Interviewer: The target is a DUF5615 domain-containing protein from Thermococcus, possibly just one domain of it: MRYLLDENIPFSLYKELQKKYDVRRVQEIRRGLPDGEVLRIARKEERILVTLDKDFARLQLASRKVTVVLIDIHPPTPWKVTELFVNNIKIVEENLGKLILMREDKVIVL

The starting design is a 63-residue minibinder: QSPFYIDRDQALRIAYKIAKQFGFSKESQKRIARRALRRFKSNKFELFEFIDVVLEEIEVERQ

Predicted starting complex, target first:
Amino acid sequence: MRYLLDENIPFSLYKELQKKYDVRRVQEIRRGLPDGEVLRIARKEERILVTLDKDFARLQLASRKVTVVLIDIHPPTPWKVTELFVNNIKIVEENLGKLILMREDKVIVL
Amino acid sequence: QSPFYIDRDQALRIAYKIAKQFGFSKESQKRIARRALRRFKSNKFELFEFIDVVLEEIEVERQ
């Protein structure tokens, strides 16, 4: 599985995923990329987009071409974000092409 | 982050998807979706508000 991490995703999640997966960060490509460009890169490179930004939910539902994981916890502390994603990564891999909403106590696939 | 509005058809489909994930029968999915939709005064639904309402109705249906 290949991942694209949006700019606000904690470094600790990047380090954890990098151990086993091909992972890119948006800021390593260019800072401040428009959301449409982020999705285009994720589609072209066949990457699962991981984000904290609810605006990607709208974009995913409109096109349904990119797997998007939206981590929707508040506050999005680095260790909580990392733990939540890692504990539910199997659900992500089982639901490609969908919008996956991760909350503290449940994962919702749309 | 700006509000994301969905129409009634999208809201209905989302309610069914969520209720199905929680293991409800088709009959229960219909009740959950109907009760969730009824809590809105218009046919314009903010996605995350609607998801929260669906989750509340799921808890009601479990009881």

How does it sit?

Designer: Binder helix 1 lies along the target's C-terminal strand, with I14, K17, I18, Q21 and F22 meeting the stretch from K106 to L110. From binder helix 3, F48 reaches between a target helix and the neighbouring strands, D52 forms a salt bridge with target R103, and L55 rests on target K106 and I108. The binder's Q1 and F4 meet that target helix. Every structure here, and every verdict on binding, comes from computation rather than measurement.

Interviewer: That design is our reference. Binder F48 rests against target K54, A57, L70 and L101. Does F48Y increase binding, decrease it or leave it unchanged?

Designer: Predicted binding decreases sharply, and the candidate cannot be placed reliably. Tyrosine adds a hydroxyl to the ring's tip, which may be hard to fit among largely nonpolar surfaces.

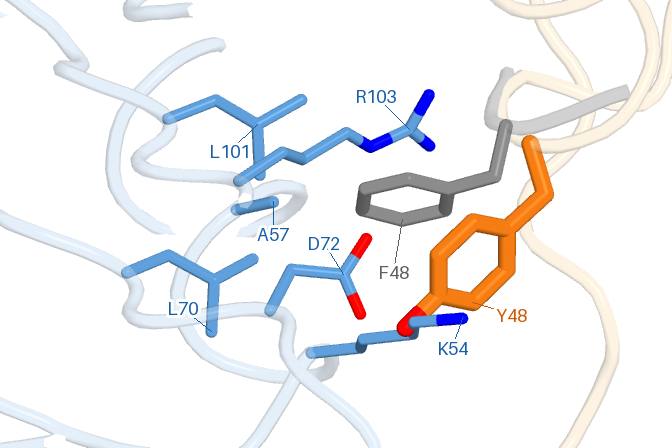
F48Y laid onto the reference pose, with the old side chain gray, the new one orange, and target K54, A57, L70, D72, L101 and R103 blue. Each close-up shows one of several predicted models, with close polar atoms joined by dashes; only those that persist from model to model count as bonds in the text.

Interviewer: Binder S2, in the N-terminal loop, grazes target D55. Could you say whether S2R is favourable?

Designer: It is predicted to be neutral, so the reference stays. Arginine forms a salt bridge with D55, but an exposed pair on a loop probably gains little over contact with water.

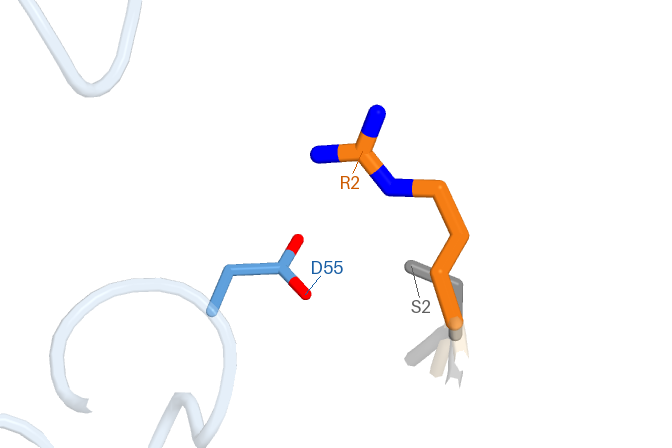
S2R beside target D55.

Interviewer: Binder L47, in helix 3, only brushes target A57 and L61. Is L47F likely to gain or lose affinity?

Designer: Likely to gain, by the prediction, and it becomes the reference. F47 settles against target A57, L61, L101 and L110, while binder F48 gives up its contact with L101. The larger ring seems to fill a hydrophobic space that leucine leaves partly empty.

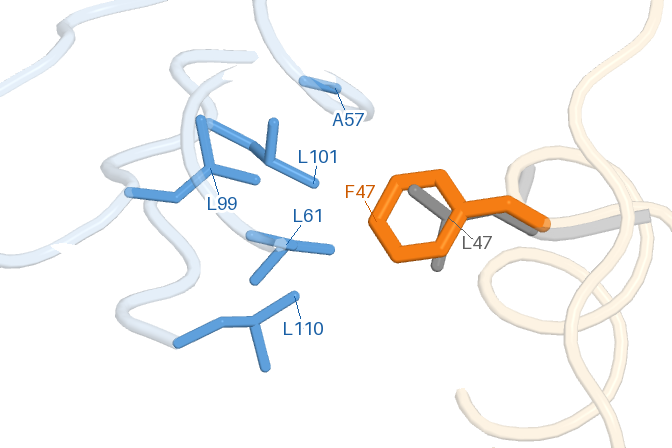
L47F among target A57, L61, L99, L101 and L110.

Interviewer: With L47F carried forward, take binder F22, which lies against target K106. How would you classify F22W?

Designer: As a large decrease in predicted binding, with no dependable placement of the binder. The bulkier indole may not fit where helix 1 meets the strand, though that is only an inference.

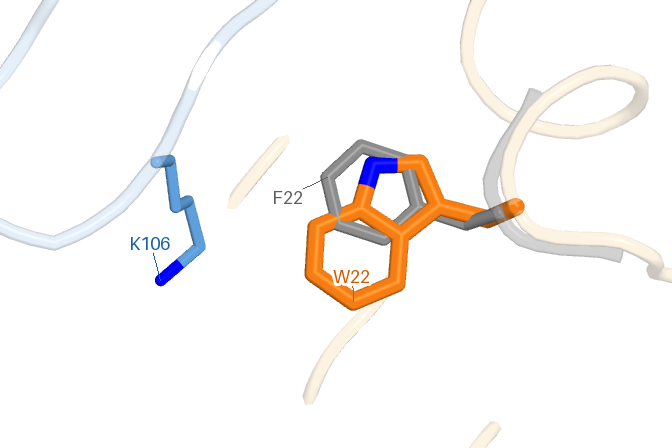
F22W laid onto the reference pose, beside target K106.

Interviewer: Binder V60, in helix 3, has no lasting contact with the target. Is V60I a favourable mutation?

Designer: Neither favourable nor harmful in the prediction. Isoleucine also stays clear of the target, so its extra carbon presumably has nothing to offer. We keep valine.

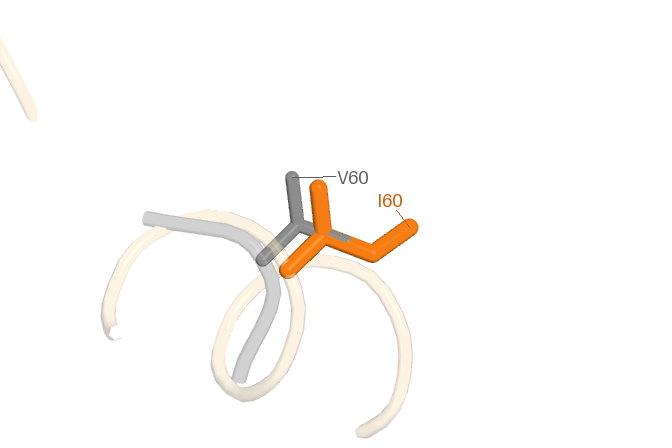
V60I, with no target residue close enough to draw.

Interviewer: Binder I51, in helix 3, lightly touches target R103, I108 and L110. What is your assessment of I51Q?

Designer: It is expected to lose affinity. Glutamine hydrogen-bonds to R103 and leans on I108, but those contacts apparently do not repay putting a polar amide beside a hydrophobic patch. Isoleucine may also support the binder's own core.

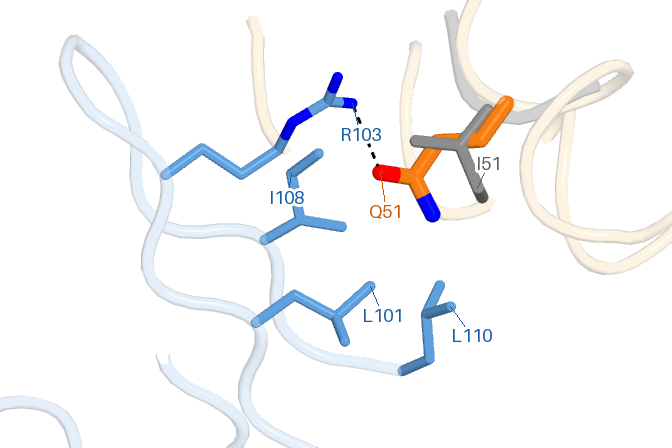
I51Q near target L101, R103, I108 and L110.

Interviewer: In this reference, binder F48 contacts target K54, A57 and L70. Which way does F48I move binding?

Designer: Down, as modelled. Isoleucine only skims target K54, D72 and R103, and binder F47 loses its contact with L101. Given the tyrosine result too, this site seems to need the reach of a ring without a polar tip.

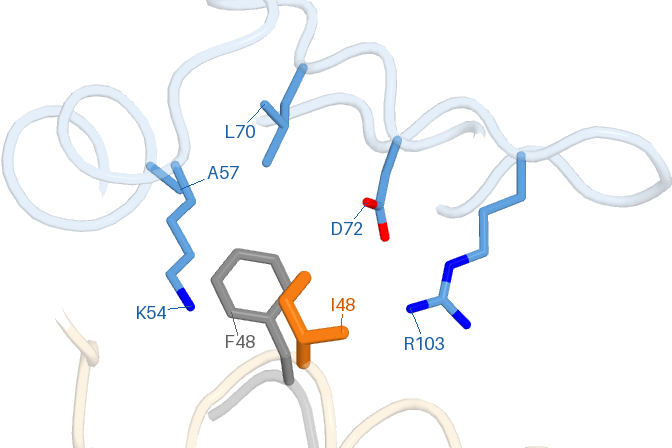
F48I among target K54, A57, L70, D72 and R103.

Interviewer: Binder E59, late in helix 3, makes no consistent target contact. Would E59W be favourable?

Designer: No, it is predicted to be unfavourable. Tryptophan finds no stable partner either, so the contacts don't explain the loss. Removing a negative charge near target K106 might matter.

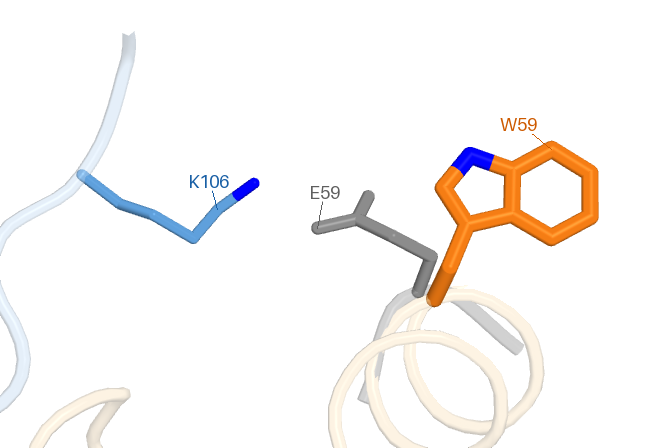
E59W near target K106.

Interviewer: On the L47F reference, binder S2 still just grazes target D55. Does S2R gain or lose affinity here?

Designer: Likely neither; predicted affinity holds, and serine stays. This time arginine lies near target R58, a like charge, instead of pairing with D55. Different surroundings with the same outcome suggest that this position contributes little.

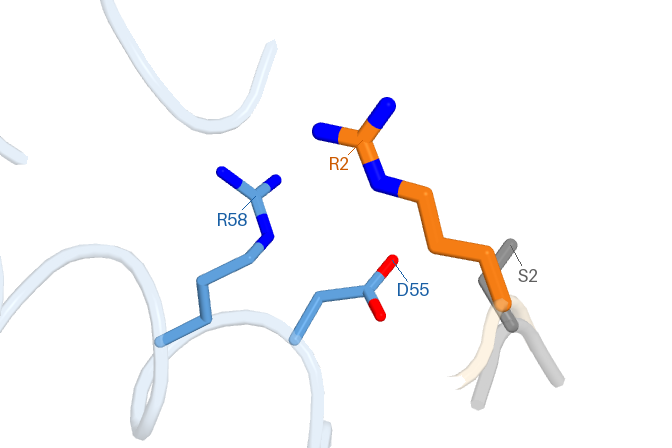
S2R near target D55 and R58.

Interviewer: Binder Q21, in helix 1, now hydrogen-bonds to the backbone of target V107 and V109 and nestles against I108 and V109. Classify Q21Y.

Designer: Computed binding is greatly decreased. Tyrosine still rests on V109, but the backbone hydrogen bonds disappear. A strand edge offers NH and carbonyl groups that glutamine's amide can match, and a bulky ring apparently cannot substitute.

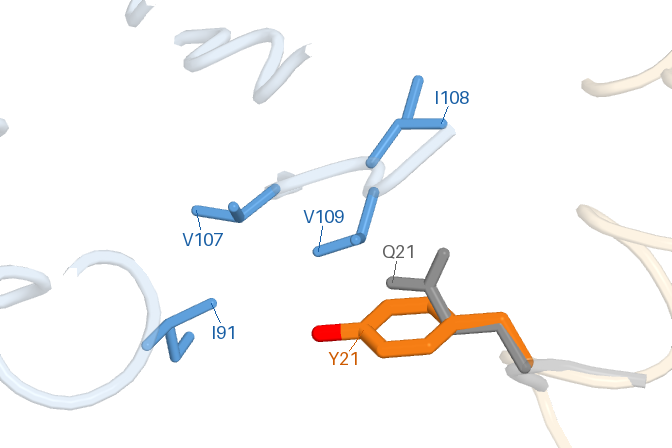
Q21Y with target I91, V107, I108 and V109.

Interviewer: Binder Q1 makes only glancing contact with target K54 in this reference. Does Q1R help?

Designer: The prediction is neutral, so it is not adopted. Arginine merely brushes target D55. The chain end is probably too mobile to anchor anything.

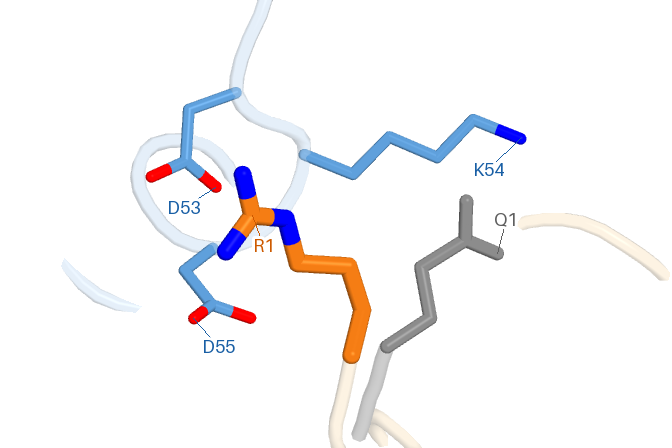
Q1R near target D53, K54 and D55.

Interviewer: Binder K17, in helix 1, lies on target L110 and close to the like charge of R64. Is K17M likely to gain or lose?

Designer: Affinity probably holds, according to the model, and lysine stays. Methionine keeps the L110 contact and removes the charge. That suggests the hydrocarbon portion does the useful work, while the repulsion costs little.

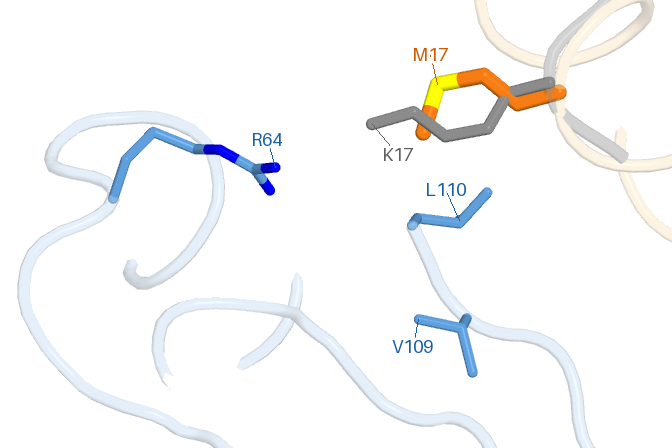
K17M near target R64, V109 and L110.

Interviewer: Return to binder Q21, with its bonds to the backbone of target V107 and V109. Under Q21L, is binding increased, decreased or unchanged?

Designer: Decreased, in the prediction. Leucine only skims target V107, I108 and V109, and its side chain cannot hydrogen-bond. Although those residues are hydrophobic, what this position seems to recognise is their backbone.

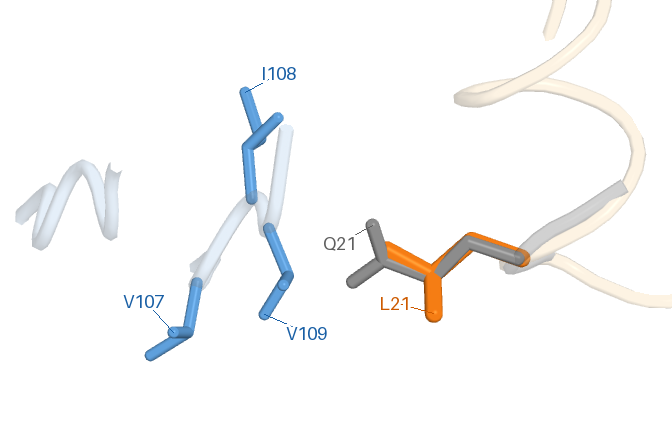
Q21L beside target V107, I108 and V109.

Interviewer: And is Q21E, replacing that same backbone-bonded amide, favourable?

Designer: No, the model finds it unfavourable. Glutamate keeps its hydrogen bond and side-chain contact with V109 but loses the bond to V107, and a new one from binder Q1 to target D53 does not make up the difference. A carboxylate accepts hydrogen bonds but cannot donate them. All the replacements here are consistent with a need for a group that does both.

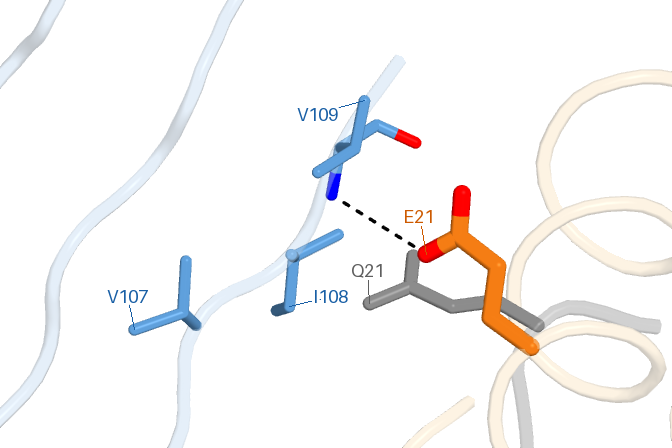
Q21E beside target V107, I108 and V109.

Interviewer: Back at binder E59, which has no persistent target partner, how do you assess E59K?

Designer: It is predicted to lose a great deal of affinity. Lysine makes no stable contact, and far away, binder F4 loses touch with target A57. The contacts don't account for so large a drop. Both E59 mutations remove a negative charge, and the reversal fares worse, so electrostatics near target K106 or within the positively charged binder may be responsible.

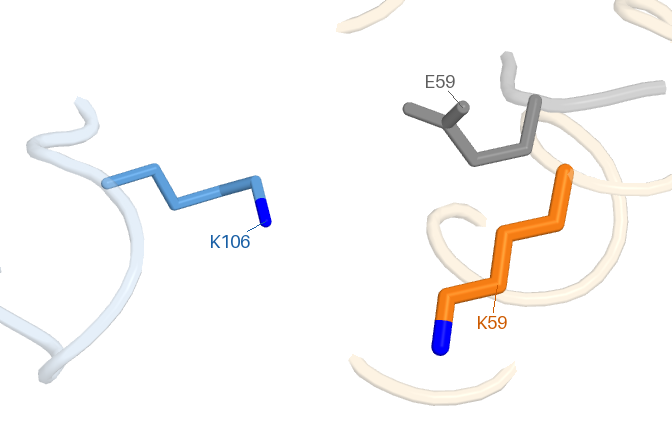
E59K near target K106.

Interviewer: Binder I58, also in helix 3, has no regular contact with the target. Classify the effect of I58E.

Designer: Predicted binding is increased, and this becomes the reference. E58 itself stays off the target, but binder F22 gains contact with target I108, and binder R62 comes near the like charge of target K106. The effect looks indirect: glutamate may shift how the helices sit or improve the charge balance, but the contacts don't settle the cause.

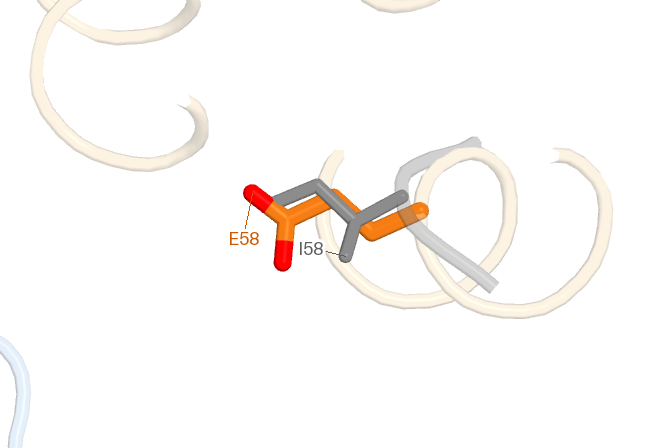
I58E, with no target residue close enough to draw.

Interviewer: Which design comes out best overall?

Designer: L47F+I58E, which is predicted to bind far better than the start and has a confidently modelled interface. Its sequence is: QSPFYIDRDQALRIAYKIAKQFGFSKESQKRIARRALRRFKSNKFEFFEFIDVVLEEEEVERQ

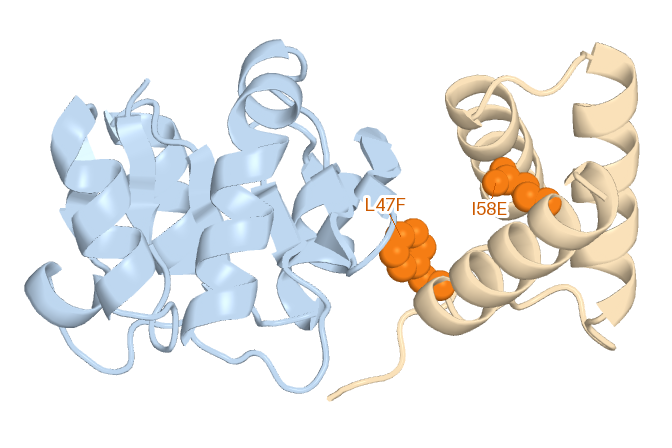
The final complex, with the target pale blue, the binder pale orange and the side chains changed by L47F+I58E as orange spheres.

Interviewer: What does this target want from a binder?

Designer: The predictions favour nonpolar cover for the patch between its helix and strands. Phenylalanine suits binder position 47, against target L61, L101 and L110, and position 48, against K54, A57 and L70. Along the target's terminal strand, they favour glutamine at binder position 21 for the backbone of V107 and V109, phenylalanine at 22, and isoleucine over glutamine at 51. Binder F4, I14, I18 and L55 add hydrophobic contact and D52 pairs with target R103, though no candidate tests them.

Outside direct contact, the predictions favour glutamate at binder positions 58 and 59, and are indifferent to the mutations at 1, 2, 17 and 60. They argue against a hydroxyl or a smaller branched side chain at 48, extra bulk at 22, losing the amide at 21, and tryptophan or especially lysine at 59.